# Side-chain substitutions in a minibinder for a Bradyrhizobium MPN protein

Target, a Mov34/MPN/PAD-1 family protein from Bradyrhizobium (possibly a single domain of it): MPSLPSTMIFRAELRLVAIDASVIGKIERYTRAPENMTEAGGILVGCYRGPHVEITECSEPLRRDRRSRLRFDRDDPGHQDLAKRRWKESGRVLTFVGEWHTHPESLPSPSSIDLNTWREVSRKNAAGSTVFLIRGYHAWWAGLASGRTLTRLSVIEPDAD

Starting binder, 81 residues: DSEILEVLEEMLEEMIDAIERGDVESFAGAAESYRRRLKELGMSPENLDYVFALPAFNDREAGRWLKYLLRYIRQLRRRLR

Backbone model:
């Protein structure tokens, strides 16, 4: 059996992005789907803790989304509906904090299409900074956007103690 | 800088301990004292703001986030000599 996923923490300087184990596990399963070579994706839901971001849930591909080998378009209104529902249920604490998708490659990096899309997504997110995740076969790429700046995040290795 | 990281680790341990005891006065006192000390050691204004922007009085949430930061600081210290 594969190891159970654990919380991952990404950082740039002293800004932290913590991603719950359940989110990590959900996303990683999409890079192991043998019958589907198309990209998967969704939104990230969580909260802001000062300059930090906590991610506690993600949406998954929905029927109206467009999926191909090199692209995932988040077209289904269910993604936005999830964020709105969590925001209401949590007393306005949980909200949209970013988006994720997969790449069919070992070491993912954003494409020019990703970067263009992310600029628009970040511009529309008035709540705070926006987290962007890409999962490849063997690694994550993570970024944090604020205003017009996108900063590459680095993973913090699990504490051995 | 290793001195700044040492002070951050000490601060985080003290603040986490205060939260676990429910001692809001000790938590606030430590945050104020260490902010001044870190500024004197040359920590940038941006980093000071990030460290001390946490919500002051939600014990459960603040404690969890301080523990995440402590894990990161300990990792950085293990990489320096």
């Amino acid at each position: 059996m594969p190891s159970l996923p654990s919380t991952m923490i990404f950082r740039a300087e002293l800004r932290l992005v913590a991603i719950d184990a359940s989110v990590i596990g959900k996303i990683e399963r999409y890079t192991r789907a043998p019958e589907n070579m198309t990209e998967a994706g969704g939104i990230l839901v969580g909260c802001y803790r000062g300059p930090h971001v906590e991610i506690t849930e993600c949406s998954e591909p929905l029927r109206r989304d467009r999926r191909s080998r090199l692209r995932f378009d988040r077209d289904d209104p269910g993604h936005q509906d999830l964020a709105k529902r969590r925001w209401k249920e949590s007393g306005r604490v949980l909200t949209f904090v970013g988006e994720w998708h997969t790449h069919p490659e070992s070491l993912p990096s954003p494409s020019s299409i990703d970067l263009n899309t992310w600029r628009e997504v970040s511009r529309k997110n008035a709540a705070g900074s926006t987290v962007f995740l890409i999962r490849g076969y063997h690694a994550w790429w993570a970024g944090l956007a604020s205003g017009r700046t996108l900063t590459r995040l680095s993973v913090i290795e699990p504490d051995a103690d | 800088d290793s001195e700044i990281l040492e002070v951050l680790e000490e601060m985080l341990e003290e603040m986490i301990d205060a939260i676990e005891r429910g001692d809001v006065e000790s938590f606030a006192g430590a945050a104020e004292s260490y902010r001044r000390r870190l500024k004197e050691l040359g920590m940038s204004p941006e980093n000071l703001d990030y460290v001390f922007a946490l919500p002051a009085f939600n014990d459960r949430e603040a404690g969890r986030w301080l523990k995440y930061l402590l894990r990161y600081i300990r990792q950085l210290r293990r990489r320096l000599r």

The site is a patch of target strands and loops. It combines nonpolar residues (Ile9, Leu14, Leu16, Ala18, Pro51 and Ile156) with His52 and with charged residues of both signs, including Arg11, Glu13, Arg49, Glu54 and Asp159. The binder meets it with helices 3 and 4. All structures and outcomes described here come from computer prediction, not from measurement.

## Trial 1: tyrosine 72 to glutamine

Changing tyrosine 72 to glutamine weakens the modelled interaction. In helix 4 of the starting binder, Tyr72 lies against the target's Arg11, Leu14, Leu16 and Ile156, and hydrogen-bonds to Arg11 and the Glu13 backbone. The variant cannot be placed reliably on the target. Glutamine can form hydrogen bonds, but probably cannot replace the ring's broad nonpolar surface.

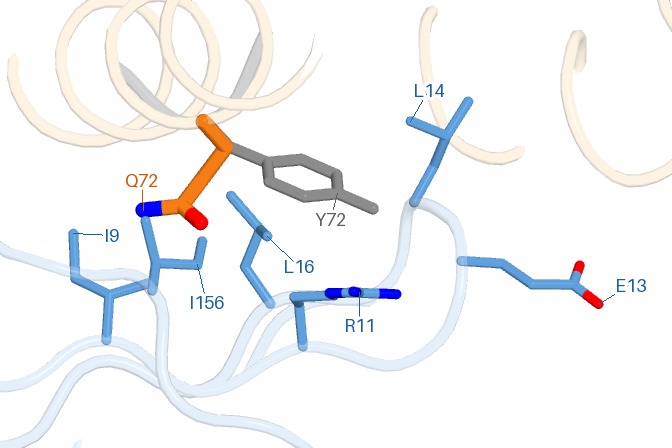
Tyrosine 72 to glutamine, overlaid on the earlier pose near Arg11, Leu14, Leu16 and Ile156, with the old side chain gray, the new one orange and target residues blue. Throughout, dashed lines are the polar contacts of just the one model drawn; the text follows the consensus of the predictions, so the two can differ.

## Trial 2: tyrosine 68 to asparagine

The modelled interaction also gets weaker when tyrosine 68 becomes asparagine. One helical turn from Tyr72, this ring covers the target's Ile9 and Ala18. Asparagine is short and polar, and would likely leave that nonpolar patch uncovered, though the variant's position is too uncertain to confirm it.

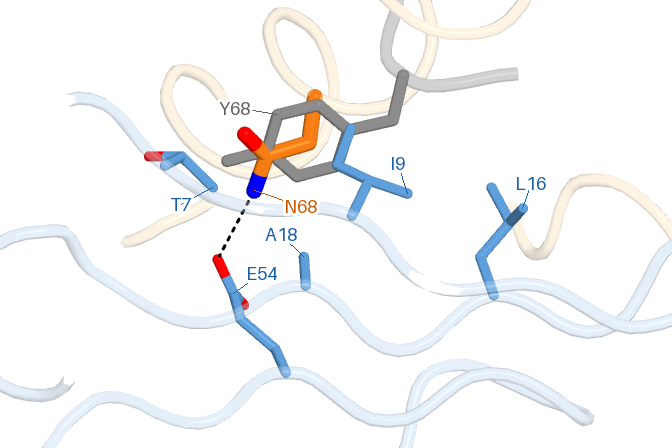
Tyrosine 68 to asparagine, with target Ile9, Leu16 and Ala18.

## Trial 3: arginine 79 to glutamate

Replacing arginine 79 with glutamate strengthens the modelled interaction. Near the end of helix 4, Arg79 holds a positive charge close to the target's Arg11. Glu79 forms a salt bridge with that residue, so a likely repulsion becomes an attraction. The binder's Ala53 also gains contact with target Arg49. This variant becomes the best design so far.

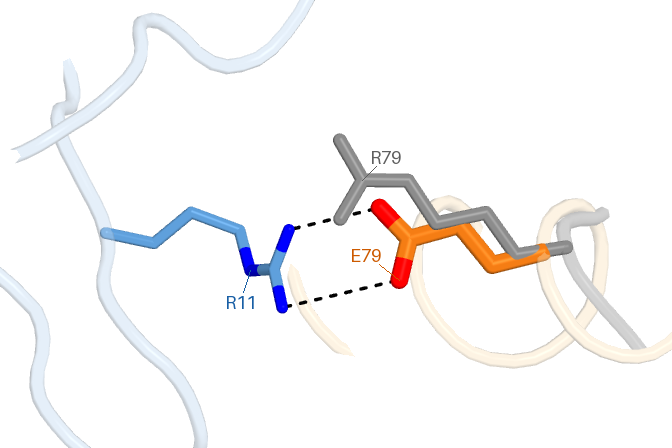
Arginine 79 to glutamate beside target Arg11, with the old binder overlaid on the new pose.

## Trial 4: tyrosine 72 to lysine

With tyrosine 72 changed to lysine, the modelled interaction is much weaker. The ring's contacts with target Arg11, Leu14, Leu16 and Ile156 give way to no dependable arrangement. Like glutamine, lysine lacks a flat aromatic face, and its positive charge may be a further burden so close to Arg11.

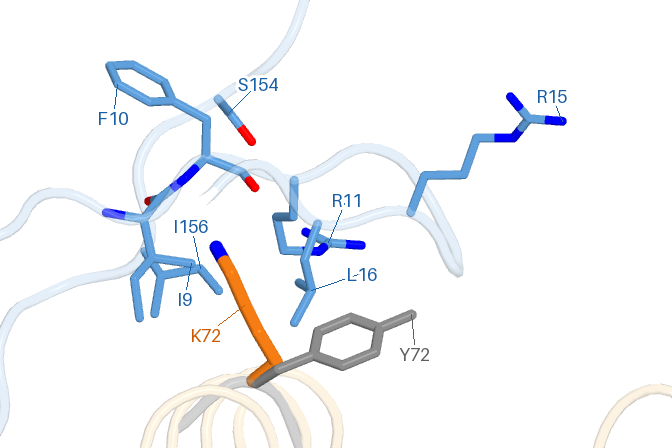
Tyrosine 72 to lysine, overlaid on the earlier pose near target Arg11, Leu16 and Ile156.

## Trial 5: tryptophan 65 to glutamine

Substituting glutamine for tryptophan 65 sharply weakens the modelled interaction. In the best design so far, this helix 4 residue rests against the target's Arg49, His52 and Glu54. Without it, the prediction finds no convincing placement for the binder. Although these neighbors are polar, they seem to need a broad surface against them, which a flexible amide does not offer.

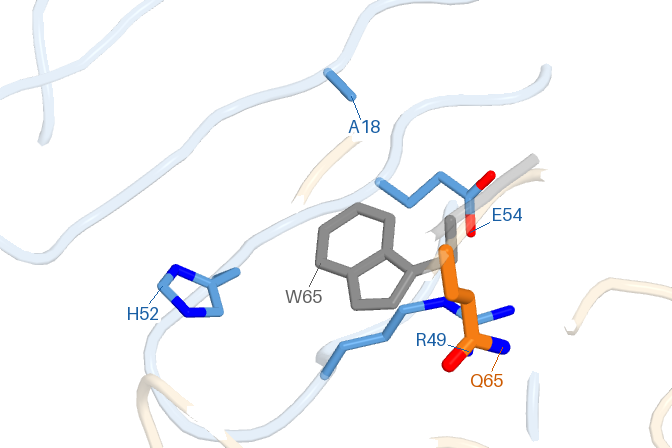
Tryptophan 65 to glutamine, overlaid on the earlier pose near target Arg49, His52 and Glu54.

## Trial 6: tryptophan 65 to phenylalanine

Changing tryptophan 65 to phenylalanine makes the modelled interaction stronger. Phe65 keeps the contacts with target Arg49, His52 and Glu54 and also reaches Leu16 and Ala18, suggesting that a smaller aromatic ring settles better against the strands.

Other contacts rearrange. The binder's Asn47 now touches target Leu14, while Tyr50 touches Arg15 and takes over from Val51 a backbone hydrogen bond to His52. Binder Ala53 and Tyr68 lose touch with target Arg49 and Thr7, respectively. Phe65 is carried forward with Glu79.

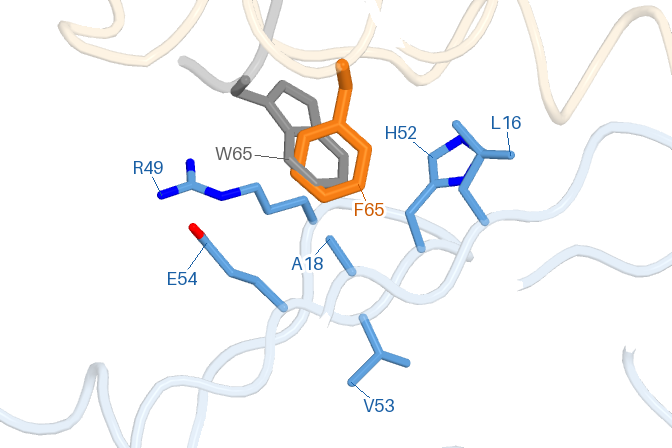
Tryptophan 65 to phenylalanine among target Leu16, Ala18, Arg49, His52 and Glu54.

## Trial 7: glutamate 46 to arginine

The modelled interaction strengthens when glutamate 46 becomes arginine. Glu46, in helix 3, has no lasting contact with the target, whereas Arg46 forms a salt bridge with Glu13 on a target loop. A long, positive side chain appears to suit this acidic neighbor. Arg46 joins the best design so far.

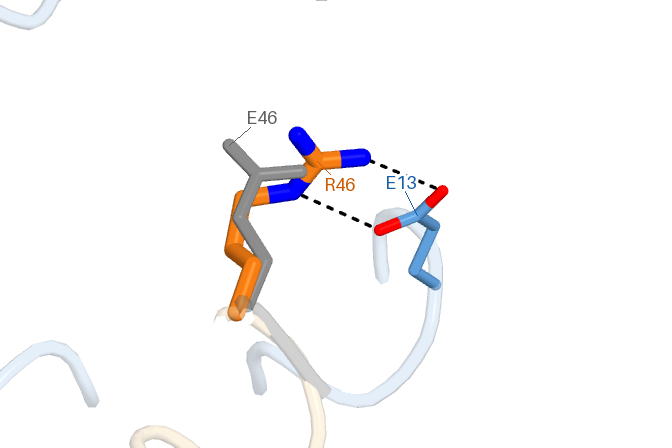
Glutamate 46 to arginine, with target Glu13.

## Trial 8: leucine 54 to arginine

Turning leucine 54 into arginine leaves the modelled interaction much weaker. The binder's Leu54, in helix 3, leans on the target's His52, and Arg54 makes no consistent contact in its place. Losing that nonpolar cover probably matters, and the new positive charge may sit poorly in the vicinity of target Arg49.

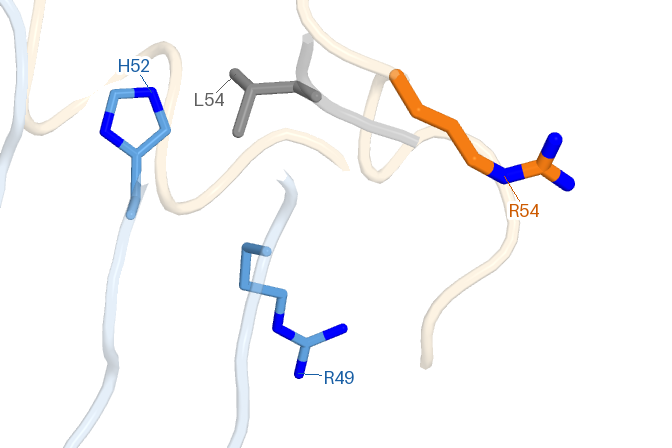
Leucine 54 to arginine near target Arg49 and His52.

## Trial 9: leucine 69 to methionine

Exchanging leucine 69 for methionine leaves the modelled interaction about the same. From helix 4, Leu69 touches the target's Leu14, while Met69 touches Leu16 instead. Both side chains are nonpolar and similar in size, so one hydrophobic contact apparently compensates for the other. Leu69 stays.

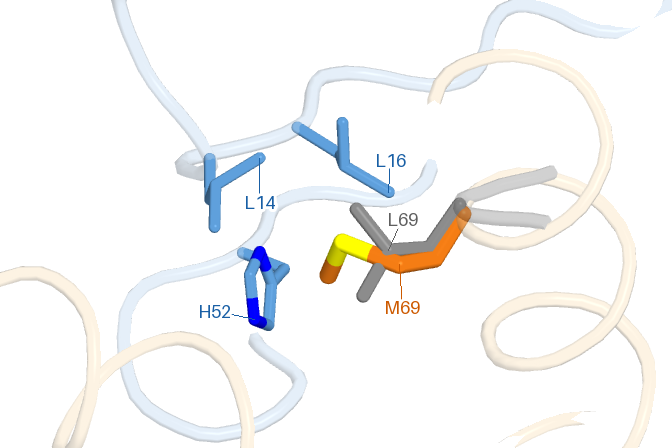
Leucine 69 to methionine, with target Leu14, Leu16 and His52.

## Trial 10: asparagine 47 to phenylalanine

Changing asparagine 47 to phenylalanine greatly weakens the modelled interaction. Asn47, in helix 3, both touches the target's Leu14 and hydrogen-bonds to its backbone. The ring keeps the contact but cannot make the bond. Nearby, binder Tyr50 loses its contact with target Arg15 and its bond to His52, and Ala53 leaves Pro51.

Helix 4 gains contacts with target Thr7, Ile9 and the Glu13 backbone, but these do not make up the difference. The extra bulk may unseat helix 3.

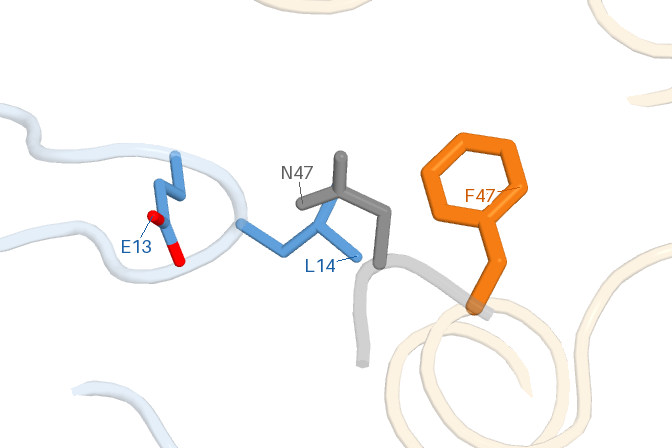
Asparagine 47 to phenylalanine beside target Glu13 and Leu14.

## Trial 11: arginine 64 to phenylalanine

The modelled interaction is essentially unchanged when arginine 64 becomes phenylalanine. Arg64, in helix 4, forms a salt bridge with the target's Glu54, and Phe64 finds no regular partner. The bridge therefore seems to add little overall, perhaps because Arg64 also lies near the positive target Arg49 in the starting design. Arg64 is retained.

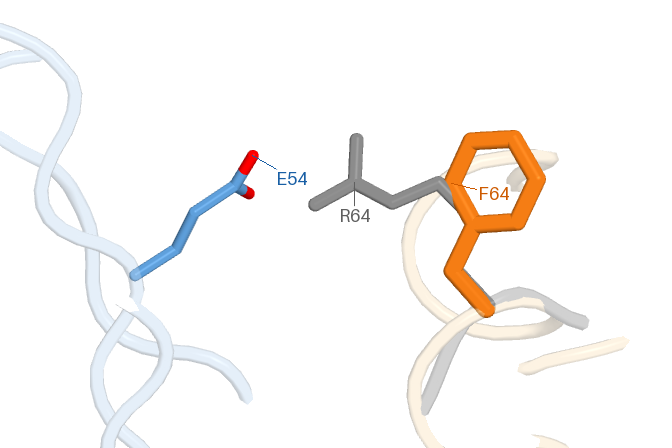
Arginine 64 to phenylalanine, with target Glu54.

## Trial 12: glutamate 61 to alanine

Trimming glutamate 61 to alanine gives a stronger modelled interaction. Glu61, in helix 4, touches the target's Arg49 but also brings its negative charge near target Glu54. Alanine keeps the Arg49 contact without that charge, and the binder's Phe57 now touches Arg49 too. Relief of repulsion is the likely explanation. Ala61 is carried forward alongside Arg46, Phe65 and Glu79.

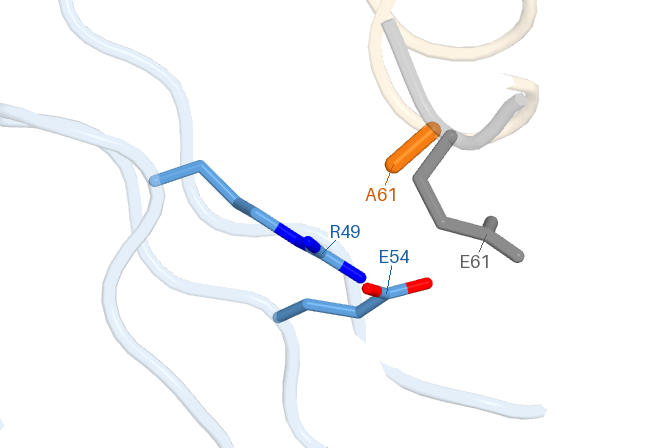
Glutamate 61 to alanine near target Arg49 and Glu54.

## Trial 13: tyrosine 50 to glutamine

Replacing tyrosine 50 with glutamine makes the modelled interaction far weaker. Tyr50, in helix 3, spans the target's Leu14, Arg15 and Pro51, and its backbone hydrogen-bonds to His52. Gln50 still touches Leu14 and Arg15 and bonds to the Leu14 backbone, but it loses Pro51 and His52.

The binder's Asn47 gives up its own bond to Leu14, and Phe57 leaves target Arg49, while Gln75 gains a contact with Glu157. The ring probably helps position this whole stretch of helix 3.

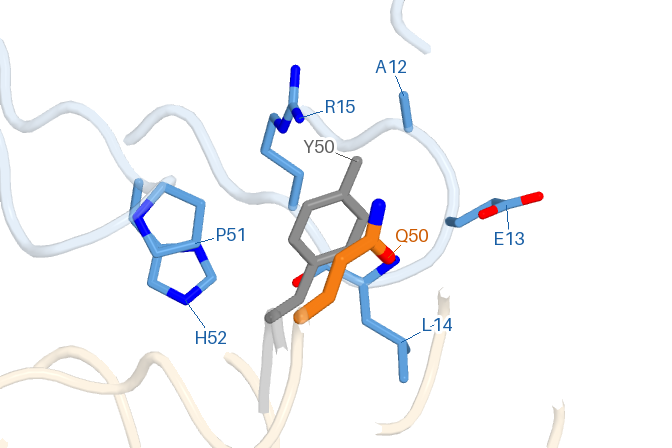
Tyrosine 50 to glutamine among target Leu14, Arg15, Pro51 and His52.

## Trial 14: arginine 71 to methionine

When arginine 71 becomes methionine, the modelled interaction weakens. Both side chains reach from helix 4 to the target's Ile156 and Asp159, so the local contacts do not explain the result. Arginine may benefit from general attraction to this acidic loop. The binder's Phe57 also loses contact with target Arg49.

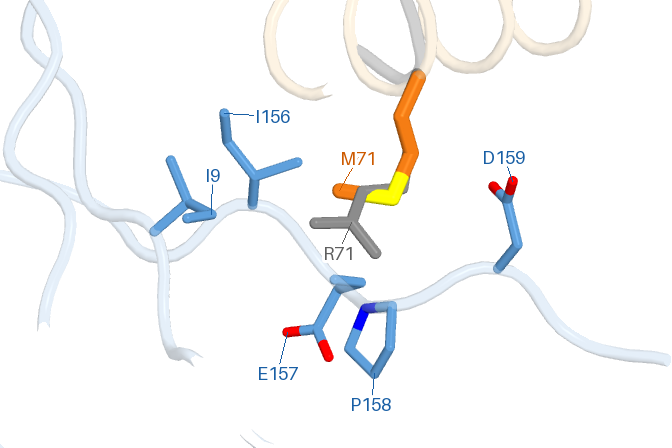
Arginine 71 to methionine, with target Ile9, Ile156, Glu157 and Asp159.

## Trial 15: alanine 28 to proline

Changing alanine 28 to proline makes no appreciable difference to the modelled interaction. The position is in helix 2, and neither residue engages the target. Proline often disrupts helices, so this outcome should not be read as evidence that the fold is equally stable. Ala28 remains.

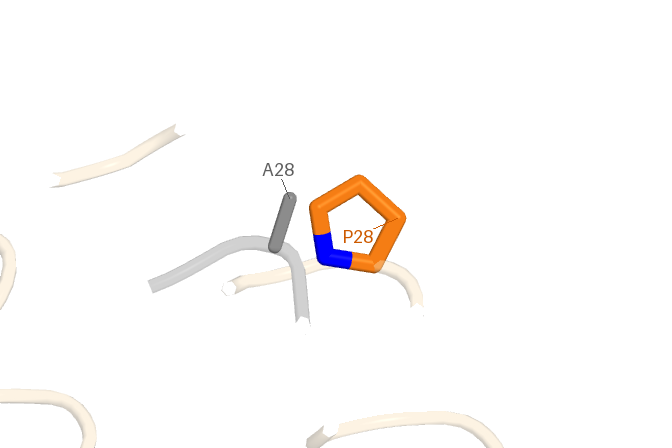
Alanine 28 to proline, with no target residue close enough to show.

## Trial 16: phenylalanine 57 to methionine

The modelled interaction holds steady with phenylalanine 57 changed to methionine. Phe57, in helix 3, touches the target's Arg49. Met57 does not, but the binder's Pro55 takes up a contact there. The ring's contribution appears small or easily replaced. The best design so far keeps Phe57.

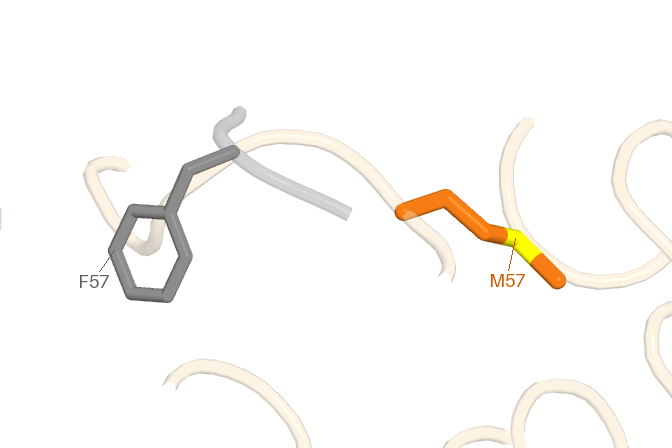
Phenylalanine 57 to methionine, with the old binder overlaid on the new pose and no target residue close enough to show.

## Trial 17: phenylalanine 65 to tryptophan

Returning phenylalanine 65 to tryptophan makes the modelled interaction much weaker. Trp65 touches the target's Arg49, His52 and Glu54 but loses Leu16 and Ala18, and the binder shifts. Its Asn47 and Tyr50 both lose hold of target Leu14. In exchange, Val51 regains a backbone hydrogen bond to His52, and Tyr68 touches Thr7 and Glu54.

This largely reverses the rearrangement of trial 6, supporting the inference that the larger ring keeps helix 3 from settling against Leu14.

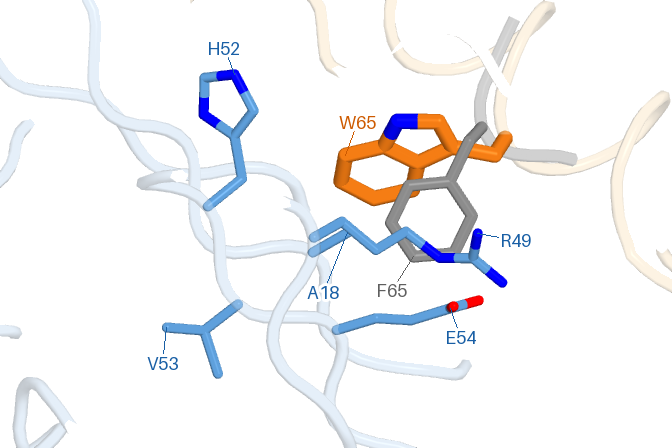
Phenylalanine 65 to tryptophan near target Ala18, Arg49, His52 and Glu54, with the old binder overlaid on the new pose.

## The best design and what the target favors

The best design overall is the one from trial 12. It combines glutamate 46 to arginine, glutamate 61 to alanine, tryptophan 65 to phenylalanine and arginine 79 to glutamate. Its modelled interaction is much stronger than the starting binder's, and its interface is predicted with confidence.

Final binder: DSEILEVLEEMLEEMIDAIERGDVESFAGAAESYRRRLKELGMSPRNLDYVFALPAFNDRAAGRFLKYLLRYIRQLRRELR

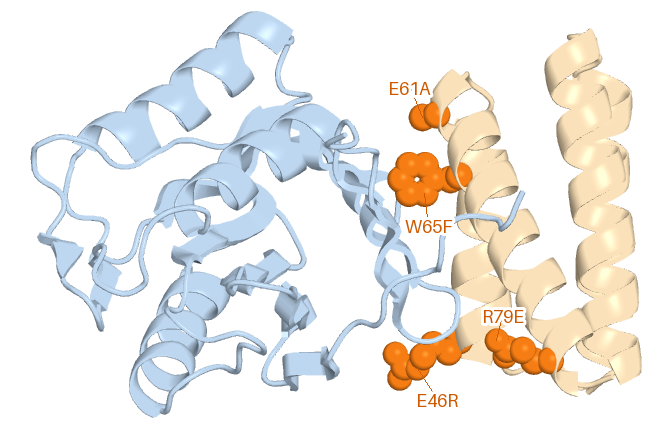
The final complex, with the target pale blue, the binder pale orange and the side chains that differ from the start as orange spheres.

The predictions favor an interface carried by aromatic rings: binder Tyr50 across target Leu14, Arg15 and Pro51, Tyr68 over Ile9 and Ala18, and Tyr72 against Arg11, Leu14 and Ile156. Position 65 does best with phenylalanine, which reaches Leu16 and Ala18. In helix 3, they also favor nonpolar Leu54 against target His52 and small, polar Asn47 bonded to the Leu14 backbone.

Around this core, the predictions favor charges that suit their neighbors: negative at binder position 79 near target Arg11, positive at 46 near Glu13 and at 71 near Asp159, and a small neutral residue at 61 near Glu54. The salt bridges from 46 and 79 are not consistent features of the final model, so general charge matching may matter more than fixed pairs. Positions 28, 57, 64 and 69 tolerate the substitutions tried.

The changes to avoid, according to the predictions, are nonaromatic polar residues in place of the core rings, oversized side chains at 47 or 65, arginine at 54, and like charges facing the target's Arg11 or Glu54.